# A nanobody against the alpha subunit of acetyl/propionyl-CoA carboxylase

The starting design was a 126-residue nanobody (VHH) that lay edge to edge with a strand of its target, a sequence from the alpha subunit of a bacterial acetyl/propionyl-CoA carboxylase. All structures and outcomes below are predictions from a structural model, plausible but untested by experiment.

Target sequence: MEKEGNKMIGSVLSPMPGIITEIFVQVGDKVNTEDELMILEAMKMENPIVAPVPGTVLEIKVAVQEHVQSDQVLVVIK

Starting nanobody: QVQLVESGGGLVQAGDSLRLSCAASGRTVSDFNMAWFRQAPGKEREFVAAIPKTLAIVYYADSVRGRFTISKDNAKNTVNLRMNSLKSEDTAIYYCAALEEDDVDIIDDASAYDYWGQGTQVTVSS

Backbone model:
């Protein structure tokens, strides 16, 4: 549902520290809830990071092989 | 059934940082979508930032994105707003609010919120 005026912008957070091993999206992609955005390797497991809400990818704040911390912004969705 | 108390406001200079805290009692912050709203003199209350109950996403008004950071601390039962690079336009009373309904589509709608704090004044001088 689109709102007029000053829109809120969502920042998707990493749930844990780890390494980004693959990124499936690019700026401008439209995503739906549960679409895979990237893979976070943590504790020897590959964890898909999925879109928690629908939207359009505005920014990708990480790169493949980047080490990330818990609560680090990964993707910005509008 | 939950009480919210904001703290950390004050008078600062443009470019300064402040950290606001919202202490909850009666229930835990993990039960709610939590948000900060603000109201400048002569203006309507406006959305600042929100942290949903269950989703790994945080929301910001475009005017504060990149400068403000919302977080929860479940151990202290608080929600915090770190405000960097403050501008005179950020001058307002800042309110903590809690939304019981788990619907992110209304998370920026002040009229949807069930519980409110009394507010803390932030004044940014140029």
């Amino acid at each position: 549902m689109e709102k007029e005026g000053n829109k809120m912008i969502g920042s998707v957070l990493s749930p844990m520290p780890g390494i980004i091993t693959e990124i499936f999206v690019q700026v401008g992609d439209k995503v739906n809830t549960e679409d895979e955005l990237m893979i976070l390797e943590a504790m020897k497991m590959e964890n898909p990071i999925v879109a928690p809400v629908p939207g359009t990818v505005l920014e990708i704040k990480v790169a493949v092989q980047e080490h990330v911390q818990s609560d680090q912004v990964l993707v910005v969705i509008k | 059934q939950v009480q919210l108390v904001e703290s950390g406001g004050g008078l600062v200079q443009a470019g300064d940082s402040l950290r606001l805290s919202c202490a909850a009692s009666g229930r835990t912050v993990s039960d709610f979508n939590m948000a900060w709203f603000r109201q400048a003199p002569g203006k309507e209350r406006e959305f600042v930032a929100a942290i949903p109950k269950t989703l790994a996403i945080v929301y910001y008004a475009d005017s504060v994105r990149g400068r403000f950071t919302i977080s929860k601390d479940n151990a202290k039962n608080t929600v915090n707003l770190r405000m960097n690079s403050l501008k005179s336009e950020d001058t307002a009373i800042y309110y903590c609010a809690a939304l019981e309904e788990d619907d992110v589509d209304i998370i920026d709608d002040a009229s949807a919120y069930d519980y409110w704090g009394q507010g803390t004044q932030v004044t940014v001088s140029s």

Residues are numbered sequentially along each chain, not by an antibody scheme. The binder's CDR2 and adjoining framework ran along the target strand from Met8 to Leu13. Binder Ala56, Val58 and Tyr60 made backbone hydrogen bonds with target Leu13, Ser11 and Ile9, respectively, while binder Leu55 and Ile57 reached Pro52 in a target loop. Binder Phe47, Tyr59, Ile107 and Asp108 gathered around target Met8, and binder Arg65 formed a salt bridge with target Glu59.

Each trial mutated the binder and was compared with the baseline, the best design up to that point.

## The CDR2 strand

Trial 1 swapped in I57Y and I106V, which was predicted to leave the nanobody a much weaker binder. Ile57 in CDR2 had rested against target Gly10, Ser11, Val12 and Pro52, whereas Ile106 in CDR3 had no lasting contact. The variant could not be placed reliably on the target. A bulky tyrosine may have crowded the strand, although the two mutations were not separated.

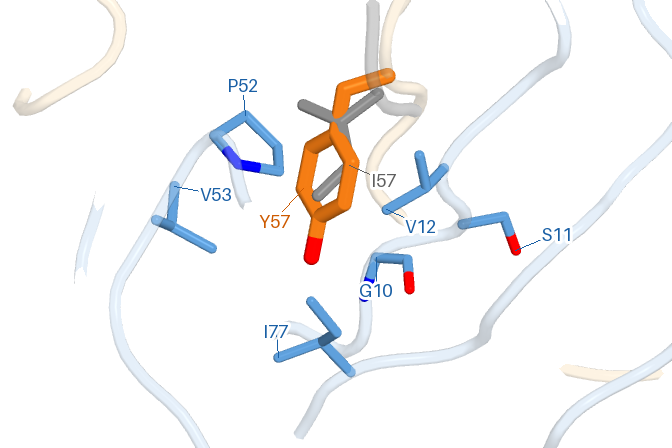
I57Y beside target Gly10, Ser11, Val12 and Pro52, with the old side chain in gray, the new one in orange and target residues in blue. These views use one predicted model apiece and draw its polar contacts as dashes; the text follows the consensus of the predictions, so the two can differ.

In trial 2, predicted binding with I57L and V58T worsened sharply, and again no dependable pose emerged. Leucine moved the branch point of the side chain that had faced target Val12 and Pro52. Threonine put a hydroxyl where Val58 had offered a methyl group near target Leu13. Either could have disturbed the pairing of the strands.

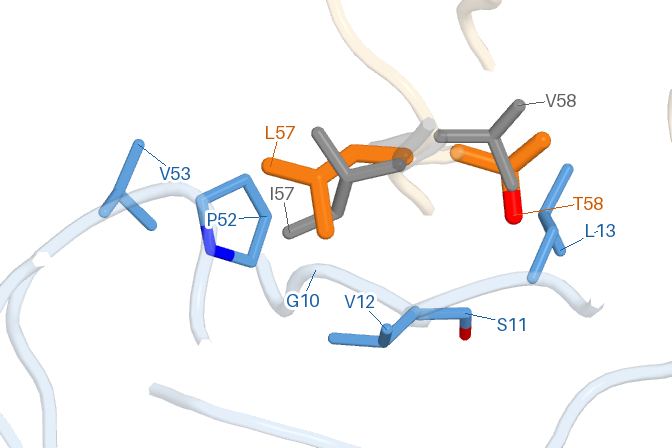
I57L and V58T alongside target Gly10 to Leu13, Pro52 and Val53.

In trial 3, A56P produced tighter predicted binding than the baseline. Like the alanine, Pro56 made a backbone hydrogen bond with target Leu13, which proline can do through its carbonyl. Its ring also added a nonpolar contact with target Pro52 and may have stiffened CDR2 in a suitable shape. A56P was carried forward into the new baseline.

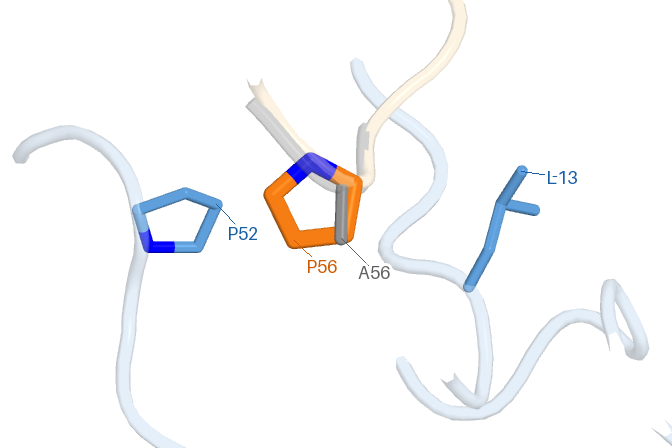
A56P with target Leu13 and Pro52.

In trial 4, the V58F form was predicted to perform worse than the baseline. Phe58 kept both the backbone bond to target Ser11 and the contact with Leu13, so the contacts did not explain the loss. Valine's strong preference for strand conformations may have mattered.

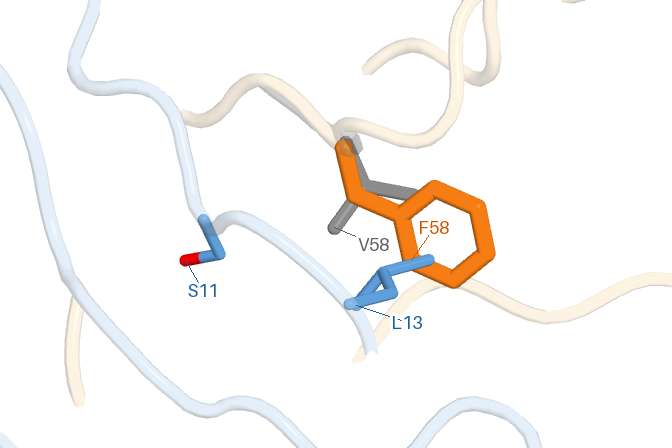
V58F with target Ser11 and Leu13.

## CDR3 and CDR2 along the target's N-terminal segment

Trial 5 swapped in D105N, which was expected to leave an about equally good binder. Asp105 in CDR3 had hydrogen-bonded to target Lys3 in the starting design, but in this baseline it only grazed Met1. Asn105 merely brushed Lys3. The negative charge appeared to matter little at this fringe of the interface, and the baseline was retained.

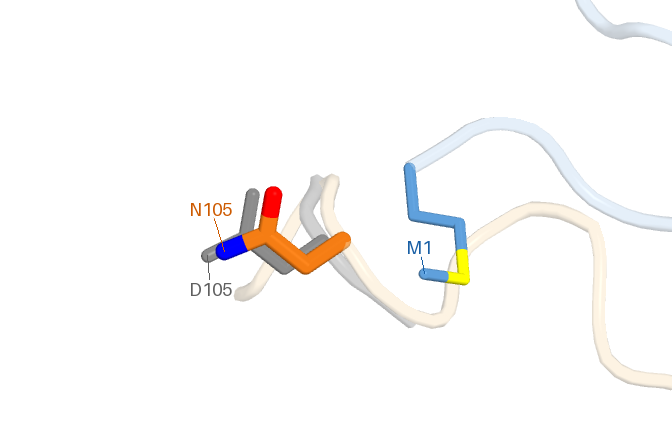
D105N near target Met1.

In trial 6, modelled binding with I57F and D108H worsened greatly. Phenylalanine put a ring into the space beside target Val12 and Pro52, while histidine replaced a CDR3 aspartate that had leaned on target Met8. The variant had no trustworthy pose, so neither mutation could be singled out.

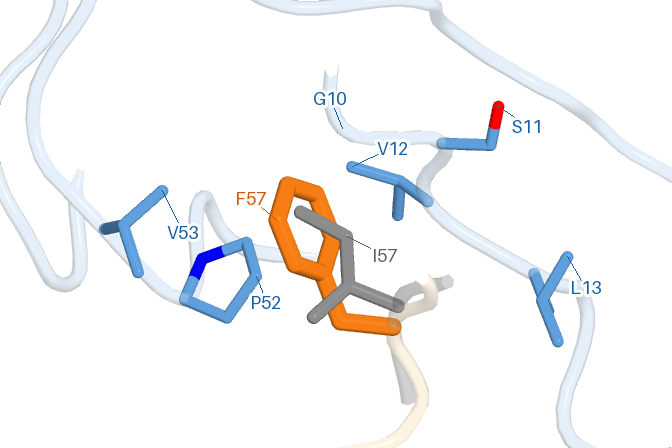
I57F beside target Gly10 to Leu13, Pro52 and Val53.

## The Pro52 loop and the adjacent strand

In trial 7, L55N produced far looser predicted binding than the baseline. Leu55 in CDR2 had covered target Pro52, and with asparagine there the model could not settle on a complex. A short polar amide is a poor partner for a proline ring, which suggested that this nonpolar contact helped anchor the binder.

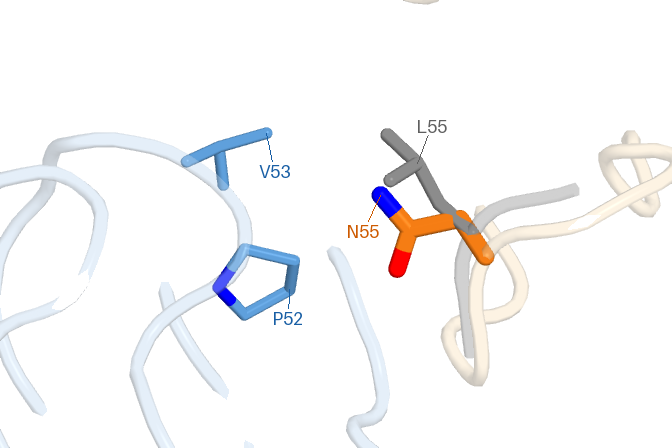
L55N near target Pro52 and Val53.

In trial 8, the P56S form performed worse than the baseline in the model. Ser56 preserved the backbone bond with target Leu13 but, like the original alanine, did not pack against Pro52. This supported the inference that proline's advantage lay in its ring, through packing, rigidity or both.

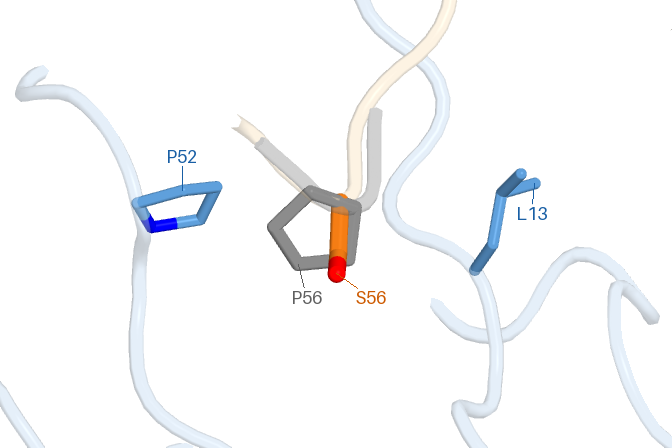
P56S with target Leu13 and Pro52.

Trial 9 swapped in L55Q and Y59F, leaving a binder predicted to be weaker. Gln55 still reached target Pro52, though with a more polar side chain. Phe59 kept the tyrosine's contacts with target Met8 and Gly10 and added Val53, while binder Arg65 lost a contact with target Val76. The cost could have come from the new amide, the missing hydroxyl or both.

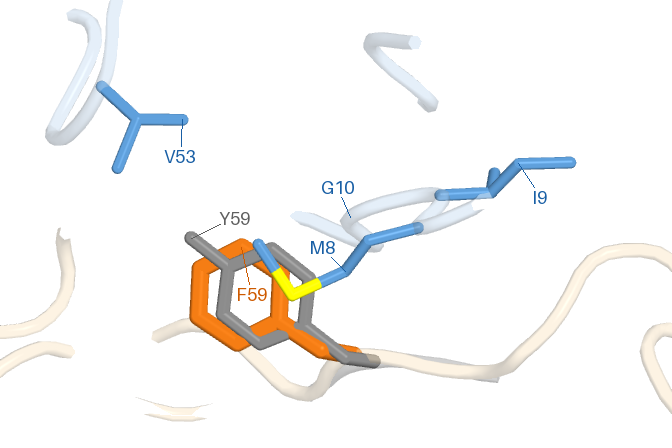
Y59F with target Met8, Ile9, Gly10 and Val53.

In trial 10, predicted binding with I57V worsened. Val57 still touched target Gly10, Ser11 and Pro52 but no longer reached Val12. Valine is isoleucine shortened by one carbon, so the simplest inference was that it left a small hydrophobic space underfilled.

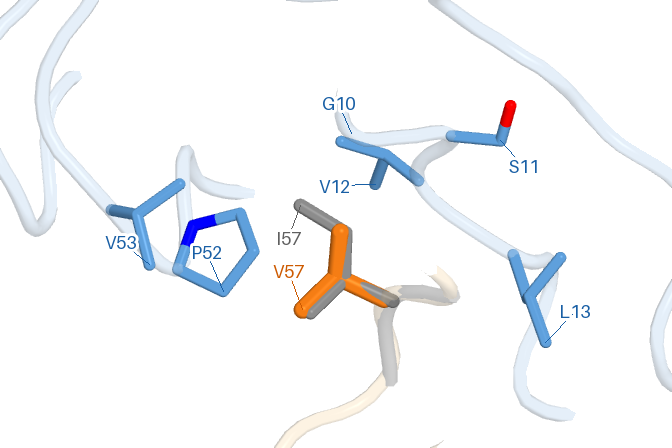
I57V beside target Gly10 to Leu13, Pro52 and Val53.

In trial 11, Y59N produced much looser computed binding than the baseline, and the complex could no longer be modelled with confidence. Tyr59 had lain over target Met8 and Gly10. Because glycine has no side chain, it leaves a flat stretch of backbone that an aromatic ring can cover, and asparagine was probably too small and polar to do so.

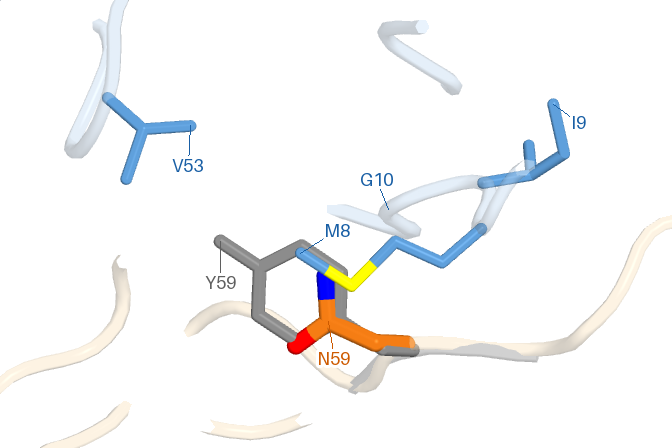
Y59N laid onto the baseline pose, with target Met8, Ile9, Gly10 and Val53.

In trial 12, the L55M form was expected to perform worse than the baseline. Met55 remained against target Pro52, so no lost contact accounted for the result. Methionine is nonpolar but unbranched and flexible, and it may have fitted the ring less snugly than leucine.

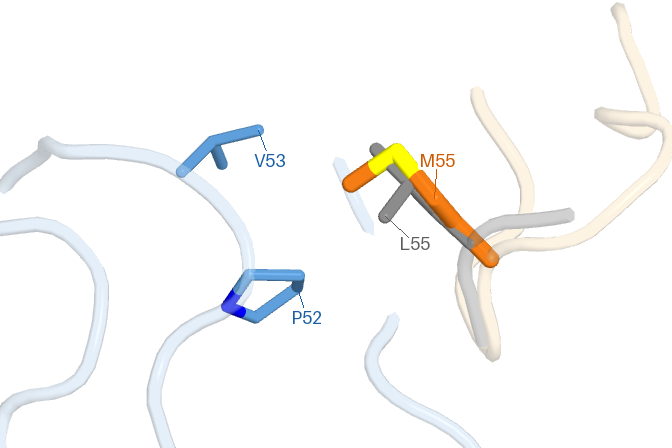
L55M near target Pro52 and Val53.

## CDR3 and target Met8

Trial 13 swapped in I107L and S111N, which was predicted to make the nanobody a stronger binder. Leu107 lay against target Met8 as the isoleucine had, and position 111 had no lasting target contact with either side chain. Leucine may have suited the methionine better, or asparagine may have influenced the shape of CDR3, but the contacts could not decide the matter. Both mutations joined A56P in the baseline.

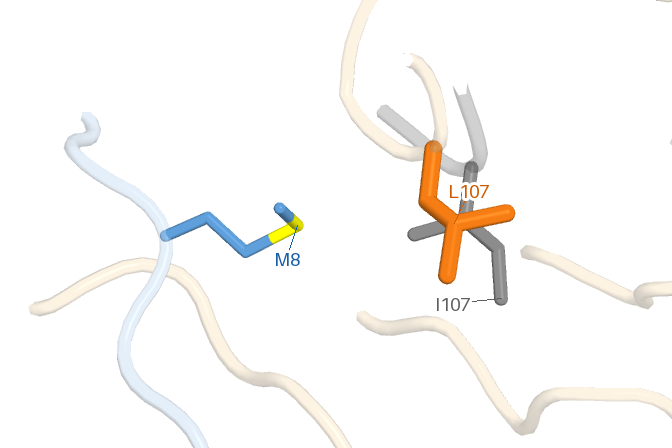
I107L with target Met8.

In trial 14, predicted binding with E100V held about level. Neither Glu100 nor Val100 in CDR3 engaged the target consistently, which probably explained why exchanging a charge for a nonpolar group made so little difference. The mutation was not kept.

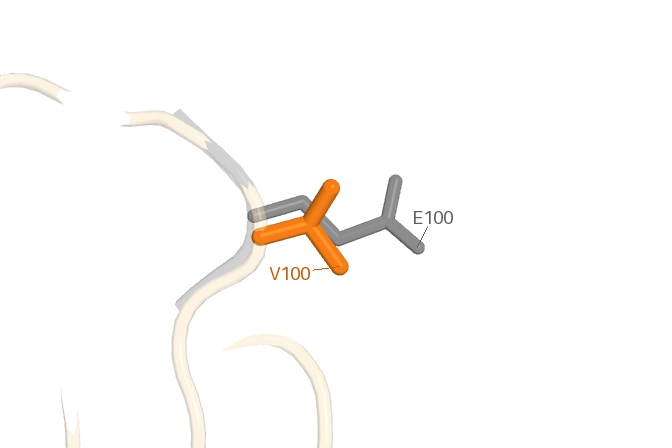
E100V, with no target residue close enough to be drawn.

## CDR2 around target Pro52

In trial 15, I57F alone produced far looser predicted binding than the baseline. Phe57 kept all of the isoleucine's partners and added target Val53, but binder Pro56 lost its contact with Pro52. The ring appeared to make room for itself at its neighbor's expense, so touching more of the target did not mean fitting it better. Such crowding may also have contributed in trials 1 and 6.

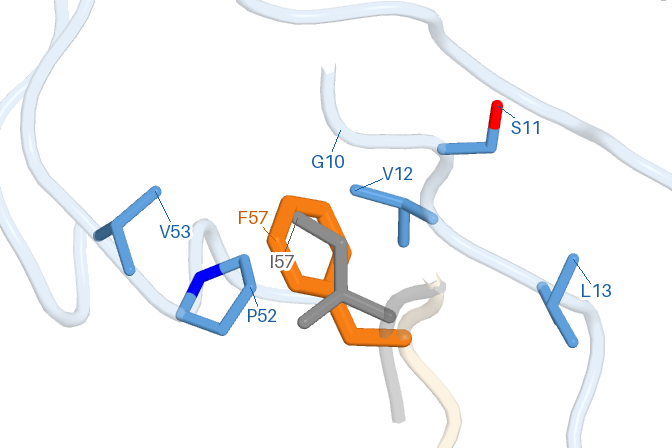
I57F beside target Gly10 to Leu13, Pro52 and Val53.

In trial 16, the L55F form was predicted to perform far worse than the baseline. Phe55 still lay on target Pro52, but binder Pro56 again lost touch with that residue. Binder positions 55, 56 and 57 all shared this one proline, and enlarging either flanking side chain seemed to spoil the arrangement.

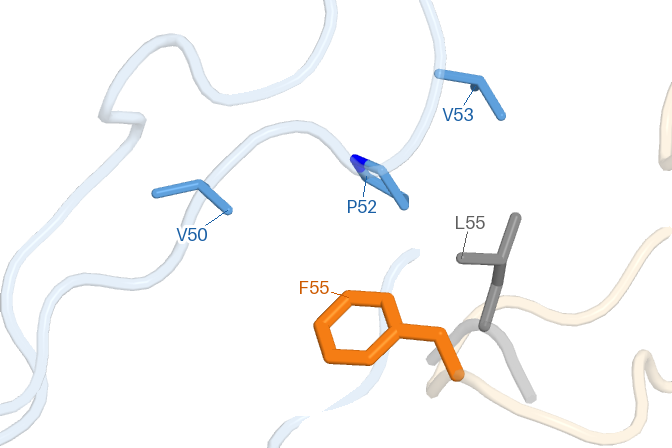
L55F near target Val50, Pro52 and Val53.

Trial 17 swapped in L55I and L107E, leaving a much weaker binder in the prediction. Ile55 only skimmed target Pro52 and Val53, perhaps because it branches closer to the backbone than leucine. Charged Glu107 scarcely met the nonpolar target Met8, and binder Ile106 came into contact with it instead. Two hydrophobic contacts had faded together, so their shares of the loss were unknown.

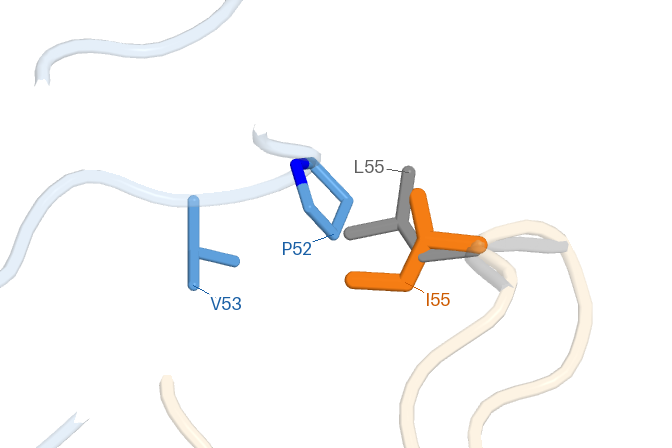
L55I near target Pro52 and Val53.

In trial 18, modelled binding with T54K was essentially unchanged. Although position 54 adjoined Leu55 in CDR2, neither threonine nor lysine made a persistent target contact, and the added charge apparently found no partner. The baseline was retained.

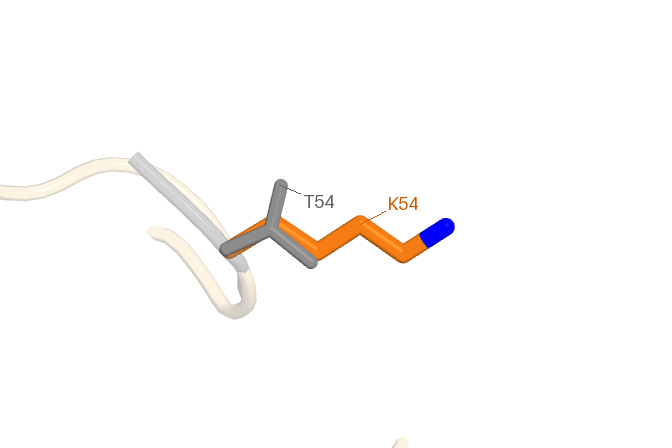
T54K, with no target residue close enough to be drawn.

## What the target favors

The best design was that of trial 13, carrying A56P, I107L and S111N. It was predicted to bind far better than the starting design, with moderate confidence in the modelled interface.

Best design: QVQLVESGGGLVQAGDSLRLSCAASGRTVSDFNMAWFRQAPGKEREFVAAIPKTLPIVYYADSVRGRFTISKDNAKNTVNLRMNSLKSEDTAIYYCAALEEDDVDILDDANAYDYWGQGTQVTVSS

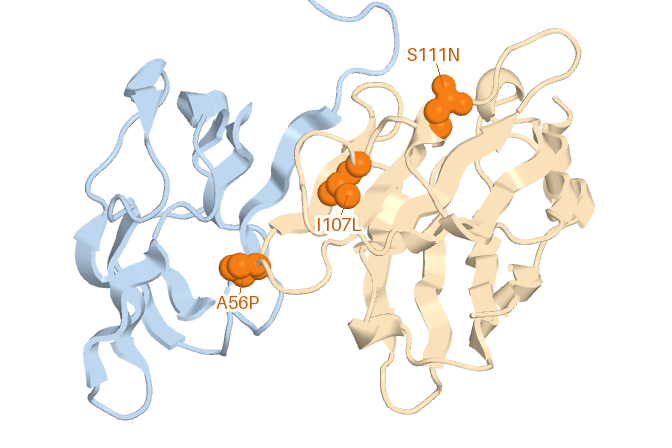
The whole final complex, with the target in pale blue, the binder in pale orange and side chains that differ from the start as orange spheres.

The predictions favored a binder that paired its backbone with the target strand, through binder positions 56, 58, 60 and 62 opposite target Leu13, Ser11, Ile9 and Lys7. Binder Arg65 supported this pairing by lying against target Ile9 and forming a salt bridge with Glu59, though it was never varied.

Around target Pro52, they favored nonpolar side chains of closely matched shape: leucine at binder position 55, proline at 56 and isoleucine at 57, the last also reaching target Val12. Valine was preferred to phenylalanine at position 58, against target Leu13. Around target Met8, the favored design kept an aromatic tyrosine at 59 and a nonpolar leucine at 107, with Phe47 and Asp108 alongside.

The changes to avoid, according to the predictions, were aromatic rings at 55 or 57, a shorter side chain at 57, methionine at 55, small polar residues at 55, 56 or 59, and possibly a charge at 107. The charge changes tried at 54, 100 and 105, which had little or no target contact, made little predicted difference.